# Interface substitutions in a minibinder against a pRiA4b Orf3-like protein

The starting design was a 70-residue helical minibinder, modelled against the plasmid pRiA4b Orf3-like domain-containing protein of Acidobacteria bacterium RBG_16_64_8. All structures and binding effects described here were computed, and none was measured in a laboratory.

Target sequence: MMSLYELRVRVKDIEPPVWRELRLRGDTTLDKLHEVMQVAMGWTDSHLYLFHAGGEKYGEPDPEWEKVRDSARTTLEDIVRETGRSFVYEYDLGDSWMHEVTVSGPVEAAGRREAAGDERPRCTGGARACPPEDCGGPYRYQVLLKAISDSRHEEHDELLAWIGDDFDPEAFDARSVDAALEQMR

Starting design: MKREKLSKKSLKRFNKIEEFMQRVIETGDLEKMELFIEYMKQVIRNVFNPDFKEMLKELLEELEEVYKEQ

Folding the sequences together gives this model.
């Protein structure tokens, strides 16, 4: 039996909100959910991650971290059943990009049983580019946004050169993210 | 070449993006190519590491050339 869930993912502590809406199978393991999050945000999976749910931490096994449960052995449905419909995804333990994740569903499976059994991860909505990797965390990102948006800011030229003049904080295209998710198989 | 300058995790991600691109090319579907071009542009805009960014730009140029030949 396969159930589909909807996730609303919001990057904490930045305004205006950076968010995604995803649809996933309930039997998706948390290590796979991490991969989906990376594609959905357009990040490079260059840092460690954790899920925080019900007072527990889930991530890649580490012999020195006995309190971290194996993300590959826990599913989305396990979290929903055992801890609730709200949890946190943390990417980059240094910059601490925290994401509030809210789970809805299960939702009606798309199409017939065979189509539902083959249902891939989907991106169904979102807004704004996620912050560039290694920009220094949410507070630094807010400073960066103010500086690059005001050509009279004293650090405007320096910070724009640093982040790249092709960075667009409003850029997001759910269809392009969804097409990338389709290739994960 | 420049792959030697990336961390193991970054190189793994780059190889996945390259794999995704090849799958899109194999479809022959121009709309899927257009969507993946836009996705790669999004990823490139978010990358701070200059070596990784340059590698991704070269990959995007390859996809854009295939797209133009259609």
């Amino acid at each position: 039996m396969m159930s589909l869930y909807e996730l609303r993912v919001r990057v904490k502590d930045i305004e205006p909100p950076v968010w995604r809406e995803l649809r996933l199978r309930g039997d998706t393991t948390l290590d796979k959910l991490h991969e989906v999050m990376q594609v959905a945000m357009g990040w490079t999976d260059s840092h460690l991650y954790l899920f925080h749910a019900g007072g527990e931490k889930y991530g890649e096994p580490d012999p020195e971290w006995e309190k971290v449960r194996d993300s590959a052995r826990t599913t989305l449905e396990d979290i929903v059943r055992e801890t609730g419909r709200s949890f946190v995804y943390e990417y980059d333990l240094g910059d601490s990009w925290m994401h509030e994740v809210t789970v809805s569903g299960p939702v009606e499976a798309a199409g017939r049983r065979e189509a539902a059994g083959d249902e891939r991860p989907r991106c169904t909505g979102g807004a704004r580019a996620c912050p560039p990797e290694d920009c220094g965390g949410p507070y630094r990102y807010q400073v960066l946004l103010k500086a690059i948006s005001d050509s009279r800011h004293e650090e405007h030229d320096e910070l724009l050169a640093w982040i790249g003049d092709d960075f667009d904080p409003e850029a997001f295209d759910a269809r392009s993210v969804d097409a990338a998710l389709e290739q994960m198989r | 070449m420049k792959r030697e300058k990336l961390s193991k995790k970054s190189l793994k991600r780059f190889n996945k993006i390259e794999e995704f691109m090849q799958r899109v090319i194999e479809t022959g579907d121009l709309e899927k190519m257009e969507l993946f071009i836009e996705y790669m542009k999004q990823v490139i805009r978010n990358v701070f590491n200059p070596d990784f960014k340059e590698m991704l730009k070269e990959l995007l140029e390859e996809l854009e050339e295939v797209y133009k030949e259609q």

The binder's first two helices formed most of the interface. Its Phe20, Val24, Leu35, Phe36 and Tyr39 lay along the target helix spanning Arg175 to Met184, while its Glu31 and Lys32 formed salt bridges with target Arg175 and Glu182. Binder Lys9, Ser10, Arg13 and Phe52 met the target loop around Thr44 and Ser46. Binder Arg45, Asn46 and Phe48 reached target Asp166, Cys130 and Trp162, respectively.

Each variant was compared with the working design, the best sequence up to that point.

## Tyr39→Phe

The predicted outcome of Tyr39→Phe for engagement of the target was a loss. In binder helix 2, Tyr39 had rested against target Val39, Ser176, Val177 and Ala180 and hydrogen-bonded to the Val39 backbone. Phenylalanine lacks the hydroxyl, which may have helped seat the ring, but the variant could not be placed reliably enough to confirm this. Tyr39 was retained.

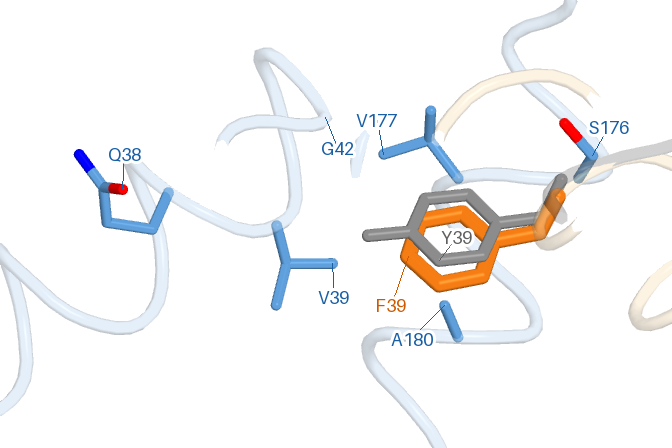
Tyr39→Phe near target Val39, Ser176, Val177 and Ala180, with the old side chain in gray, the new one in orange and target residues in blue. In every panel, a dashed line is a polar contact in that particular model; some don't hold up in repeat predictions, and the text doesn't count them.

## Phe20→Leu

When Phe20→Leu was examined, predicted binding was diminished. Leucine at this helix 1 position still touched target Gln183 and Met184, as phenylalanine had. Elsewhere, binder Arg23 gained contact with target Arg185, and binder Tyr39 lost its hydrogen bond. The branched side chain may have shifted the fit, although the local contacts did not explain the loss. Phe20 stayed.

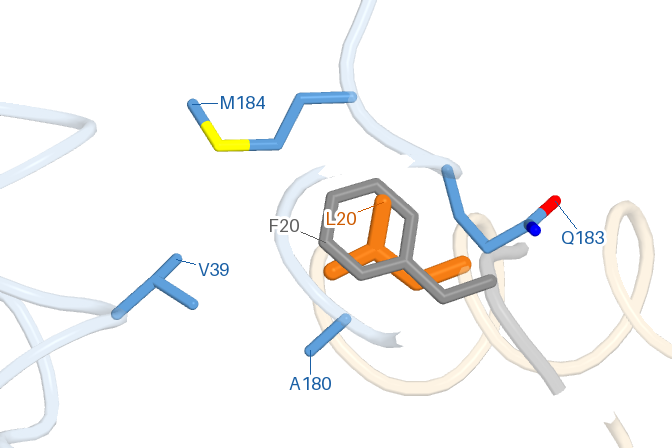
Phe20→Leu with target Val39, Ala180, Gln183 and Met184.

## Arg23→Glu

Due to Arg23→Glu, the modelled interaction was undermined. From helix 1, Arg23 had hydrogen-bonded to the backbone of target Gln183 and Arg185. Glutamate is shorter, negatively charged and unable to donate hydrogen bonds to backbone carbonyls. That was a plausible cause, though the variant gave no dependable bound arrangement to inspect. It was not carried forward.

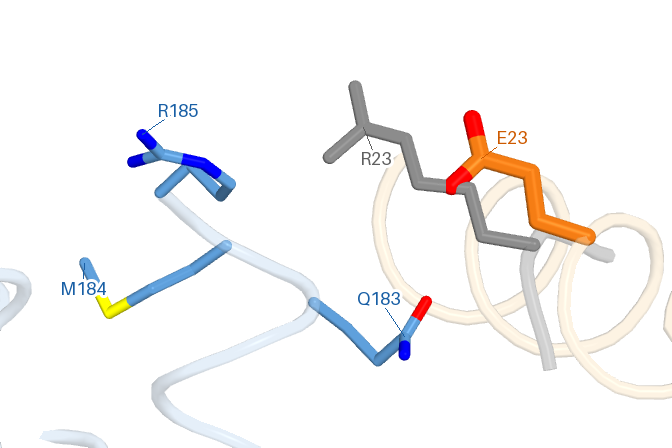
Arg23→Glu beside target Gln183, Met184 and Arg185.

## Asn46→Trp

With Asn46→Trp engineered into it, the binder was predicted to be a looser partner. At the end of helix 2, Asn46 had lain against target Cys130 and shared a main-chain hydrogen bond with target Glu133. The position of the variant on the target was uncertain, so crowding by the bulky indole could only be inferred. The working design kept asparagine.

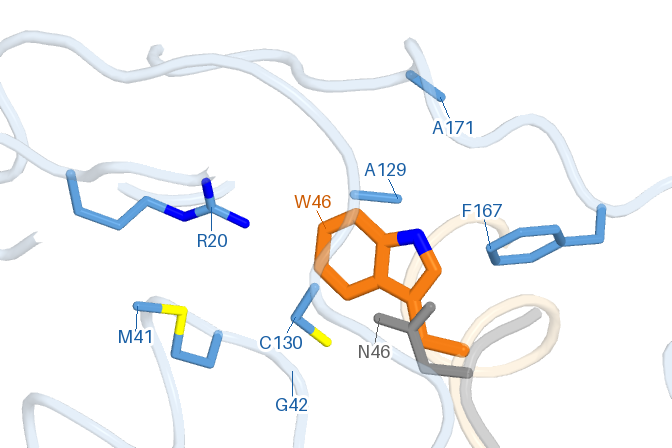
Asn46→Trp among target Gly42, Ala129, Cys130 and Phe167.

## Ser10→Gly

For computed engagement of the target, Ser10→Gly amounted to essentially no change. Ser10 in helix 1 had hydrogen-bonded to target Ser46, which glycine only grazed. The bond apparently contributed little, perhaps because water can satisfy such hydroxyls about as well. The substitution was not adopted.

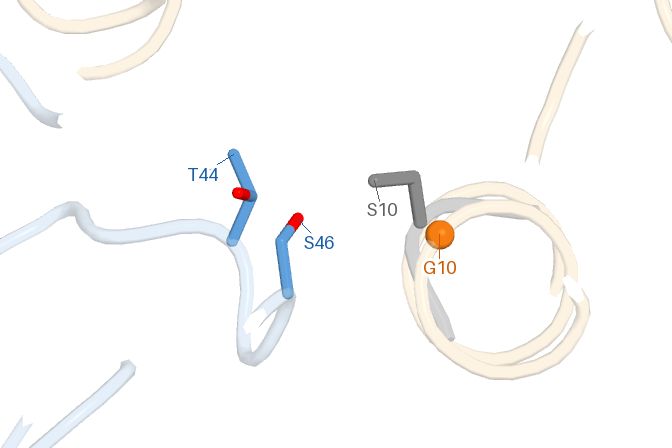
Ser10→Gly next to target Thr44 and Ser46.

## Lys32→Val

Lys32→Val diminished predicted binding to the target. Lys32 in helix 2 had formed a salt bridge with target Glu182, whereas valine made no persistent contact. A short, uncharged side chain cannot replace that pairing, which probably accounted for the loss. Lys32 was retained.

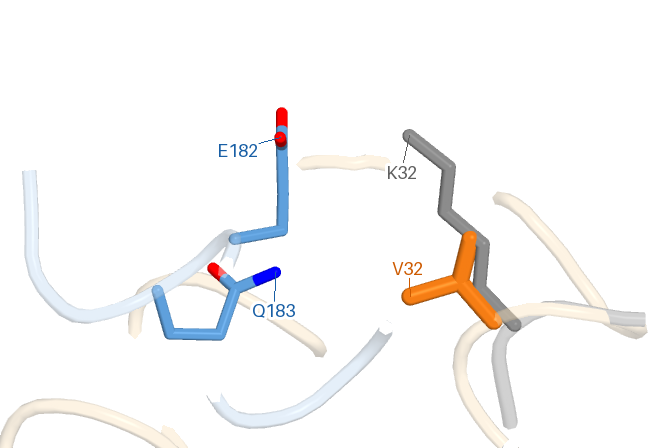
Lys32→Val with target Glu182 and Gln183.

## Leu35→Phe + Glu38→Gln

Owing to Leu35→Phe + Glu38→Gln, the predicted interaction was weakened. In helix 2, Leu35 had fitted against target Arg175, Ser176 and Ala179. Phenylalanine kept the Arg175 contact and made a backbone hydrogen bond to Ser176, but no longer lay against Ala179. Binder residue 38 remained marginal, brushing target Asp173 and Ser176 before and only Ser176 afterward.

Binder Asn46 gained a hydrogen bond to target Gly42, but binder Glu31 lost its salt bridge, and Tyr39 lost its hydrogen bond and its contact with target Val177. The larger ring may have disturbed the packing between helices, though neither substitution was tested alone. Both were discarded.

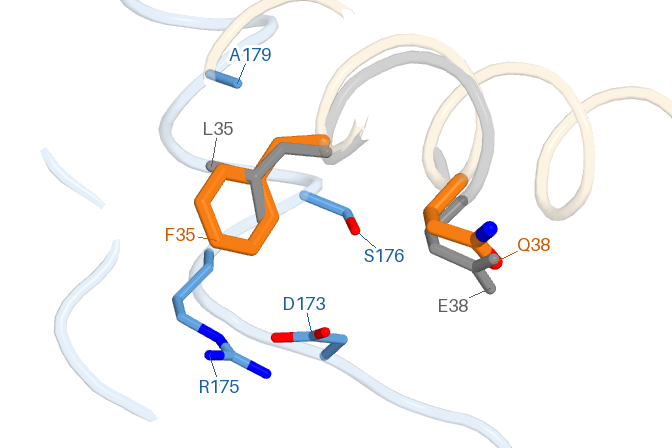
Leu35→Phe + Glu38→Gln opposite target Asp173, Arg175, Ser176 and Ala179.

## Arg13→Gln

Carrying Arg13→Gln, the binder was expected to be a practically unchanged partner. Glutamine in helix 1 preserved contact with target Thr44 but lacked arginine's hydrogen bond to the target Trp43 backbone. Binder Lys9 and Asn46 gained hydrogen bonds to the target backbone, while binder Ser10 and Tyr39 lost their bonds. Arginine's charge and hydrogen bond thus seemed dispensable or readily compensated. The working design stayed as it was.

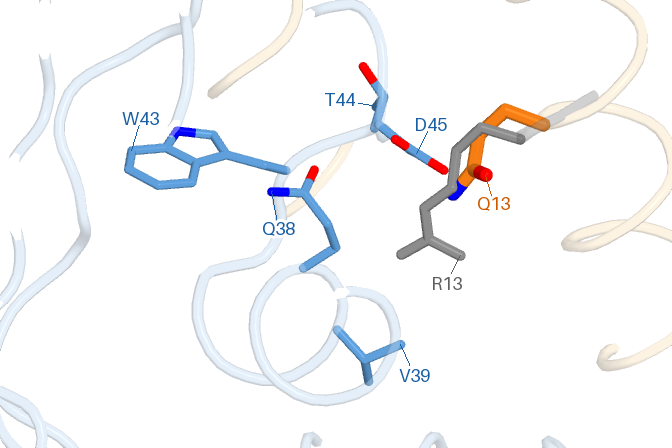
Arg13→Gln near target Trp43, Thr44 and Asp45.

## Lys53→Ser

The computed outcome of Lys53→Ser was a loss of engagement. Lys53 in helix 3 had only skimmed target Asp166, and serine had no lasting contact. Elsewhere, binder Arg23 and Asn46 gained contacts, while binder Tyr39 lost touch with target Val177. These shifts gave no clear explanation, although lysine may have supplied a longer-range attraction to the aspartate. Lys53 was kept.

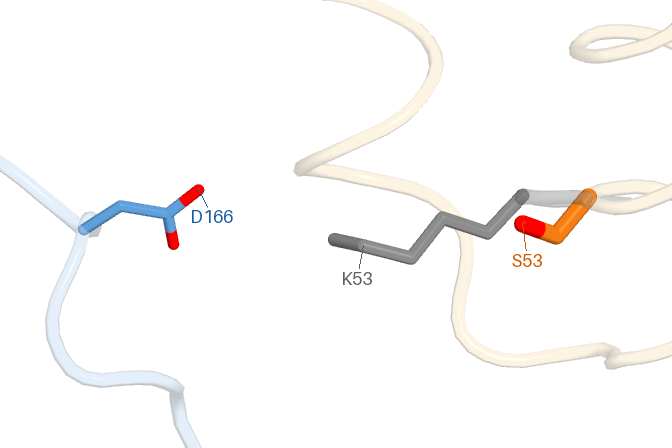
Lys53→Ser with target Asp166.

## Arg13→Phe

When Arg13→Phe was examined, predicted binding was greatly enhanced. Phenylalanine lay against target Thr44, as arginine had, without the hydrogen bond to target Trp43. Binder Ser10 and Tyr39 also lost their hydrogen bonds, and Tyr39 its contact with target Val177, so the contacts alone did not explain the gain.

Glutamine had removed the same charge without benefit, which pointed to the ring itself. It may have covered the target loop better, at a lower cost in shedding water than either polar side chain. This variant became the working design.

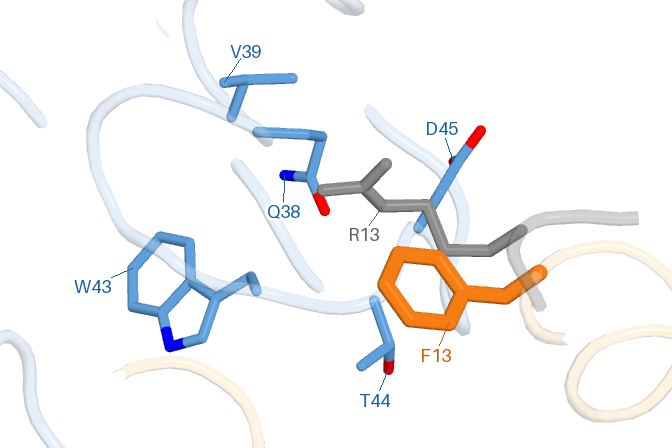
Arg13→Phe near target Val39, Trp43, Thr44 and Asp45.

## Phe52→Ile

Due to Phe52→Ile, the modelled interaction was reinforced. Phe52 in helix 3 had touched target Thr44, whereas isoleucine made no consistent target contact. Binder Tyr39 recovered its hydrogen bond to target Val39 and its contact with Val177. Meanwhile, binder Val43 left target Gly42, and binder Asn46 lost its main-chain bond to target Glu133.

The benefit was probably indirect: with Phe13 also against target Thr44, a smaller residue may have let the binder settle better. Ile52 joined Phe13 in the working design.

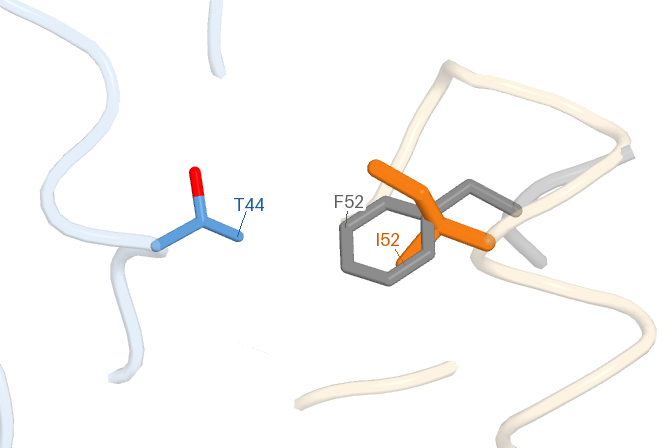
Phe52→Ile with target Thr44.

## Glu38→Asn

With Glu38→Asn built in, the binder was predicted to hold the target about as tightly as before. Glutamate had grazed target Ser176, and asparagine lightly touched both Ser176 and Asp173. The contacts just lost by binder Val43 and Asn46 returned without evident benefit, suggesting that they carried little weight. Glu38 remained.

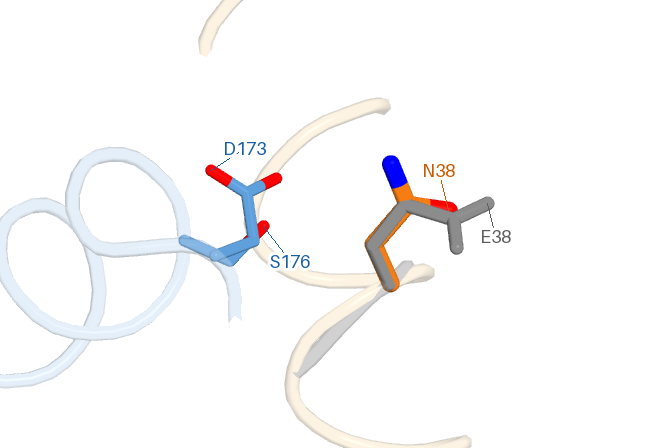
Glu38→Asn beside target Asp173 and Ser176.

## Phe20→Ala + Arg45→Gly

The predicted outcome of Phe20→Ala + Arg45→Gly was no appreciable change. Alanine still met target Gln183 and Met184, and binder Lys16, Ile17 and Phe36 gained contact with Met184. In helix 2, glycine replaced arginine's packing against target Asp166 with faint contact to Asp166 and Phe167. Binder Lys32 lost its salt bridge, and Tyr39 its hydrogen bond and contact with target Val177.

Neighbouring side chains may have compensated for the missing ring in a way they had not with leucine, but the paired substitutions could not be separated. Neither was kept.

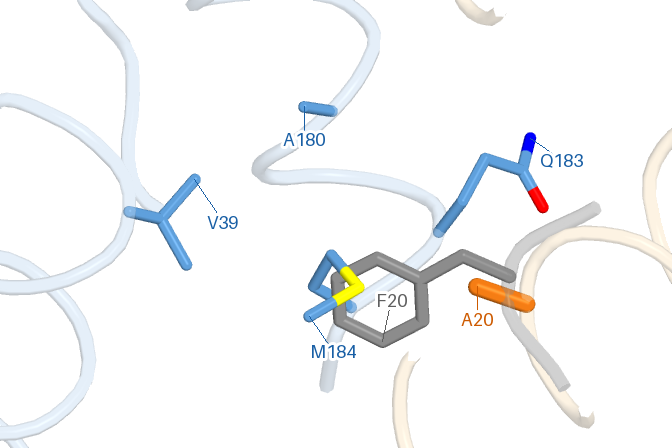
Phe20→Ala with target Val39, Ala180, Gln183 and Met184.

## Glu38→Ser

Computed binding was largely unaffected by Glu38→Ser. Serine brushed target Asp173 in addition to Ser176, and nothing changed elsewhere. Together with the asparagine result, this suggested that neither length nor negative charge mattered much at this peripheral position. It also made Leu35→Phe the likelier cause of the earlier paired loss. The working design was unaltered.

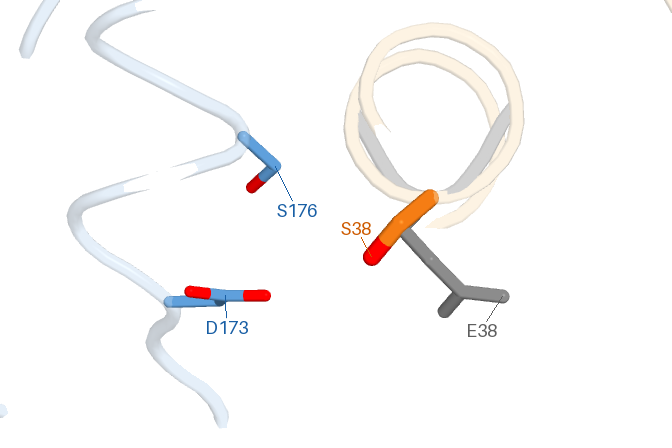
Glu38→Ser beside target Asp173 and Ser176.

## Leu30→Pro

Leu30→Pro left the predicted interaction essentially undisturbed. Neither residue contacted the target consistently, although binder Arg23 moved away from the like-charged target Arg185. Proline often disrupts helices but was probably tolerated here because it sat at the start of helix 2, where its missing amide hydrogen matters least. It was not carried forward.

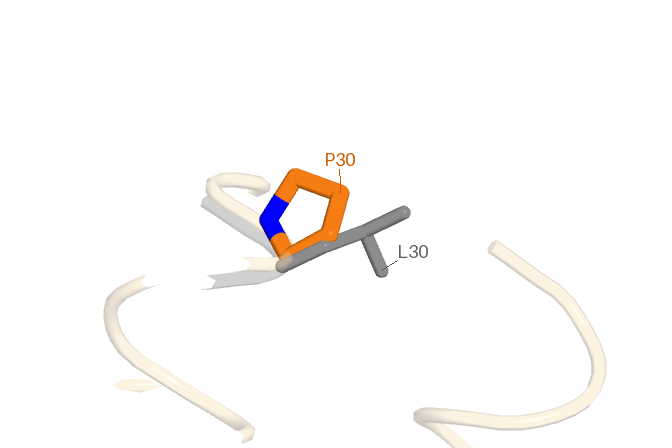
Leu30→Pro, with no target residue near enough to be drawn.

## Asn46→Thr + Phe48→Arg

With Asn46→Thr + Phe48→Arg engineered into it, the binder was predicted to be a tighter partner. Threonine kept the contact with target Cys130 and added Phe167. In the adjoining binder loop, Phe48 had by this stage rested on target Pro132, Trp162 and Ile163. Arginine preserved that packing and added hydrogen bonds to the backbone of Trp162 and Ile163. Binder Arg23 also drew away from target Arg185.

Arginine can pack with its aliphatic stem while its tip donates hydrogen bonds, and compact threonine may have fitted where tryptophan had not. Either could have produced the gain, and both were adopted.

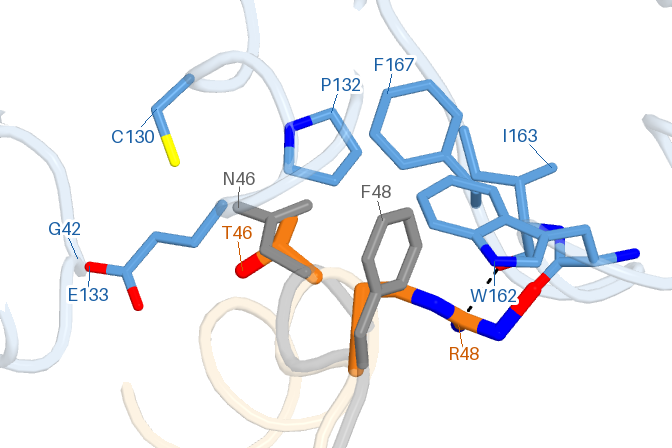
Asn46→Thr + Phe48→Arg among target Cys130, Pro132, Trp162, Ile163 and Phe167.

## Arg13→Phe + Asn46→Thr + Phe48→Arg + Phe52→Ile

The best design combined these four substitutions. It was predicted to bind far better than the starting design, and its interface was modelled with confidence.

Final design: MKREKLSKKSLKFFNKIEEFMQRVIETGDLEKMELFIEYMKQVIRTVRNPDIKEMLKELLEELEEVYKEQ

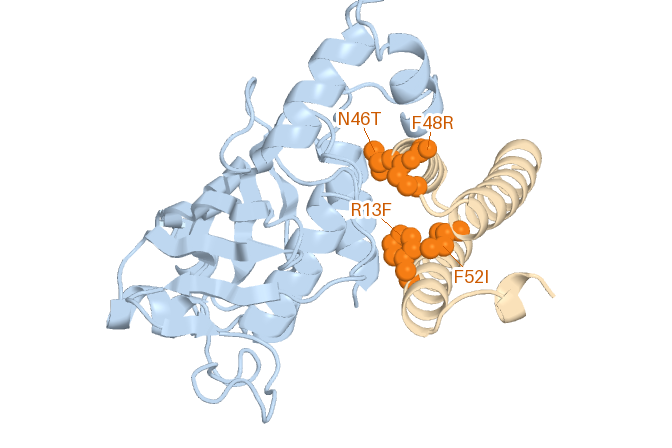
The whole final complex, with the target in pale blue, the binder in pale orange and side chains that differ from the start as orange spheres.

Along the target helix from Arg175 to Met184, the predictions favored a largely hydrophobic binder face with tyrosine at 39, probably leucine at 35, and phenylalanine over leucine at 20. Beside it they favored the hydrogen-bond donor Arg23 and the positive Lys32. Binder Val24, Glu31 and Phe36 also contacted this helix but were never varied.

Near target Thr44, the predictions favored an aromatic ring at binder position 13, the source of the largest gain, together with the smaller isoleucine at 52. Near target Cys130 and Trp162, they favored the pair of compact Thr46 and backbone-bonding Arg48. Binder positions 10, 30 and 38 tolerated the single substitutions tried. The predictions argued against an acid at 23, a bulky ring at 46 and probably at 35, removal of the Tyr39 hydroxyl, and short neutral replacements for Lys32 or Lys53.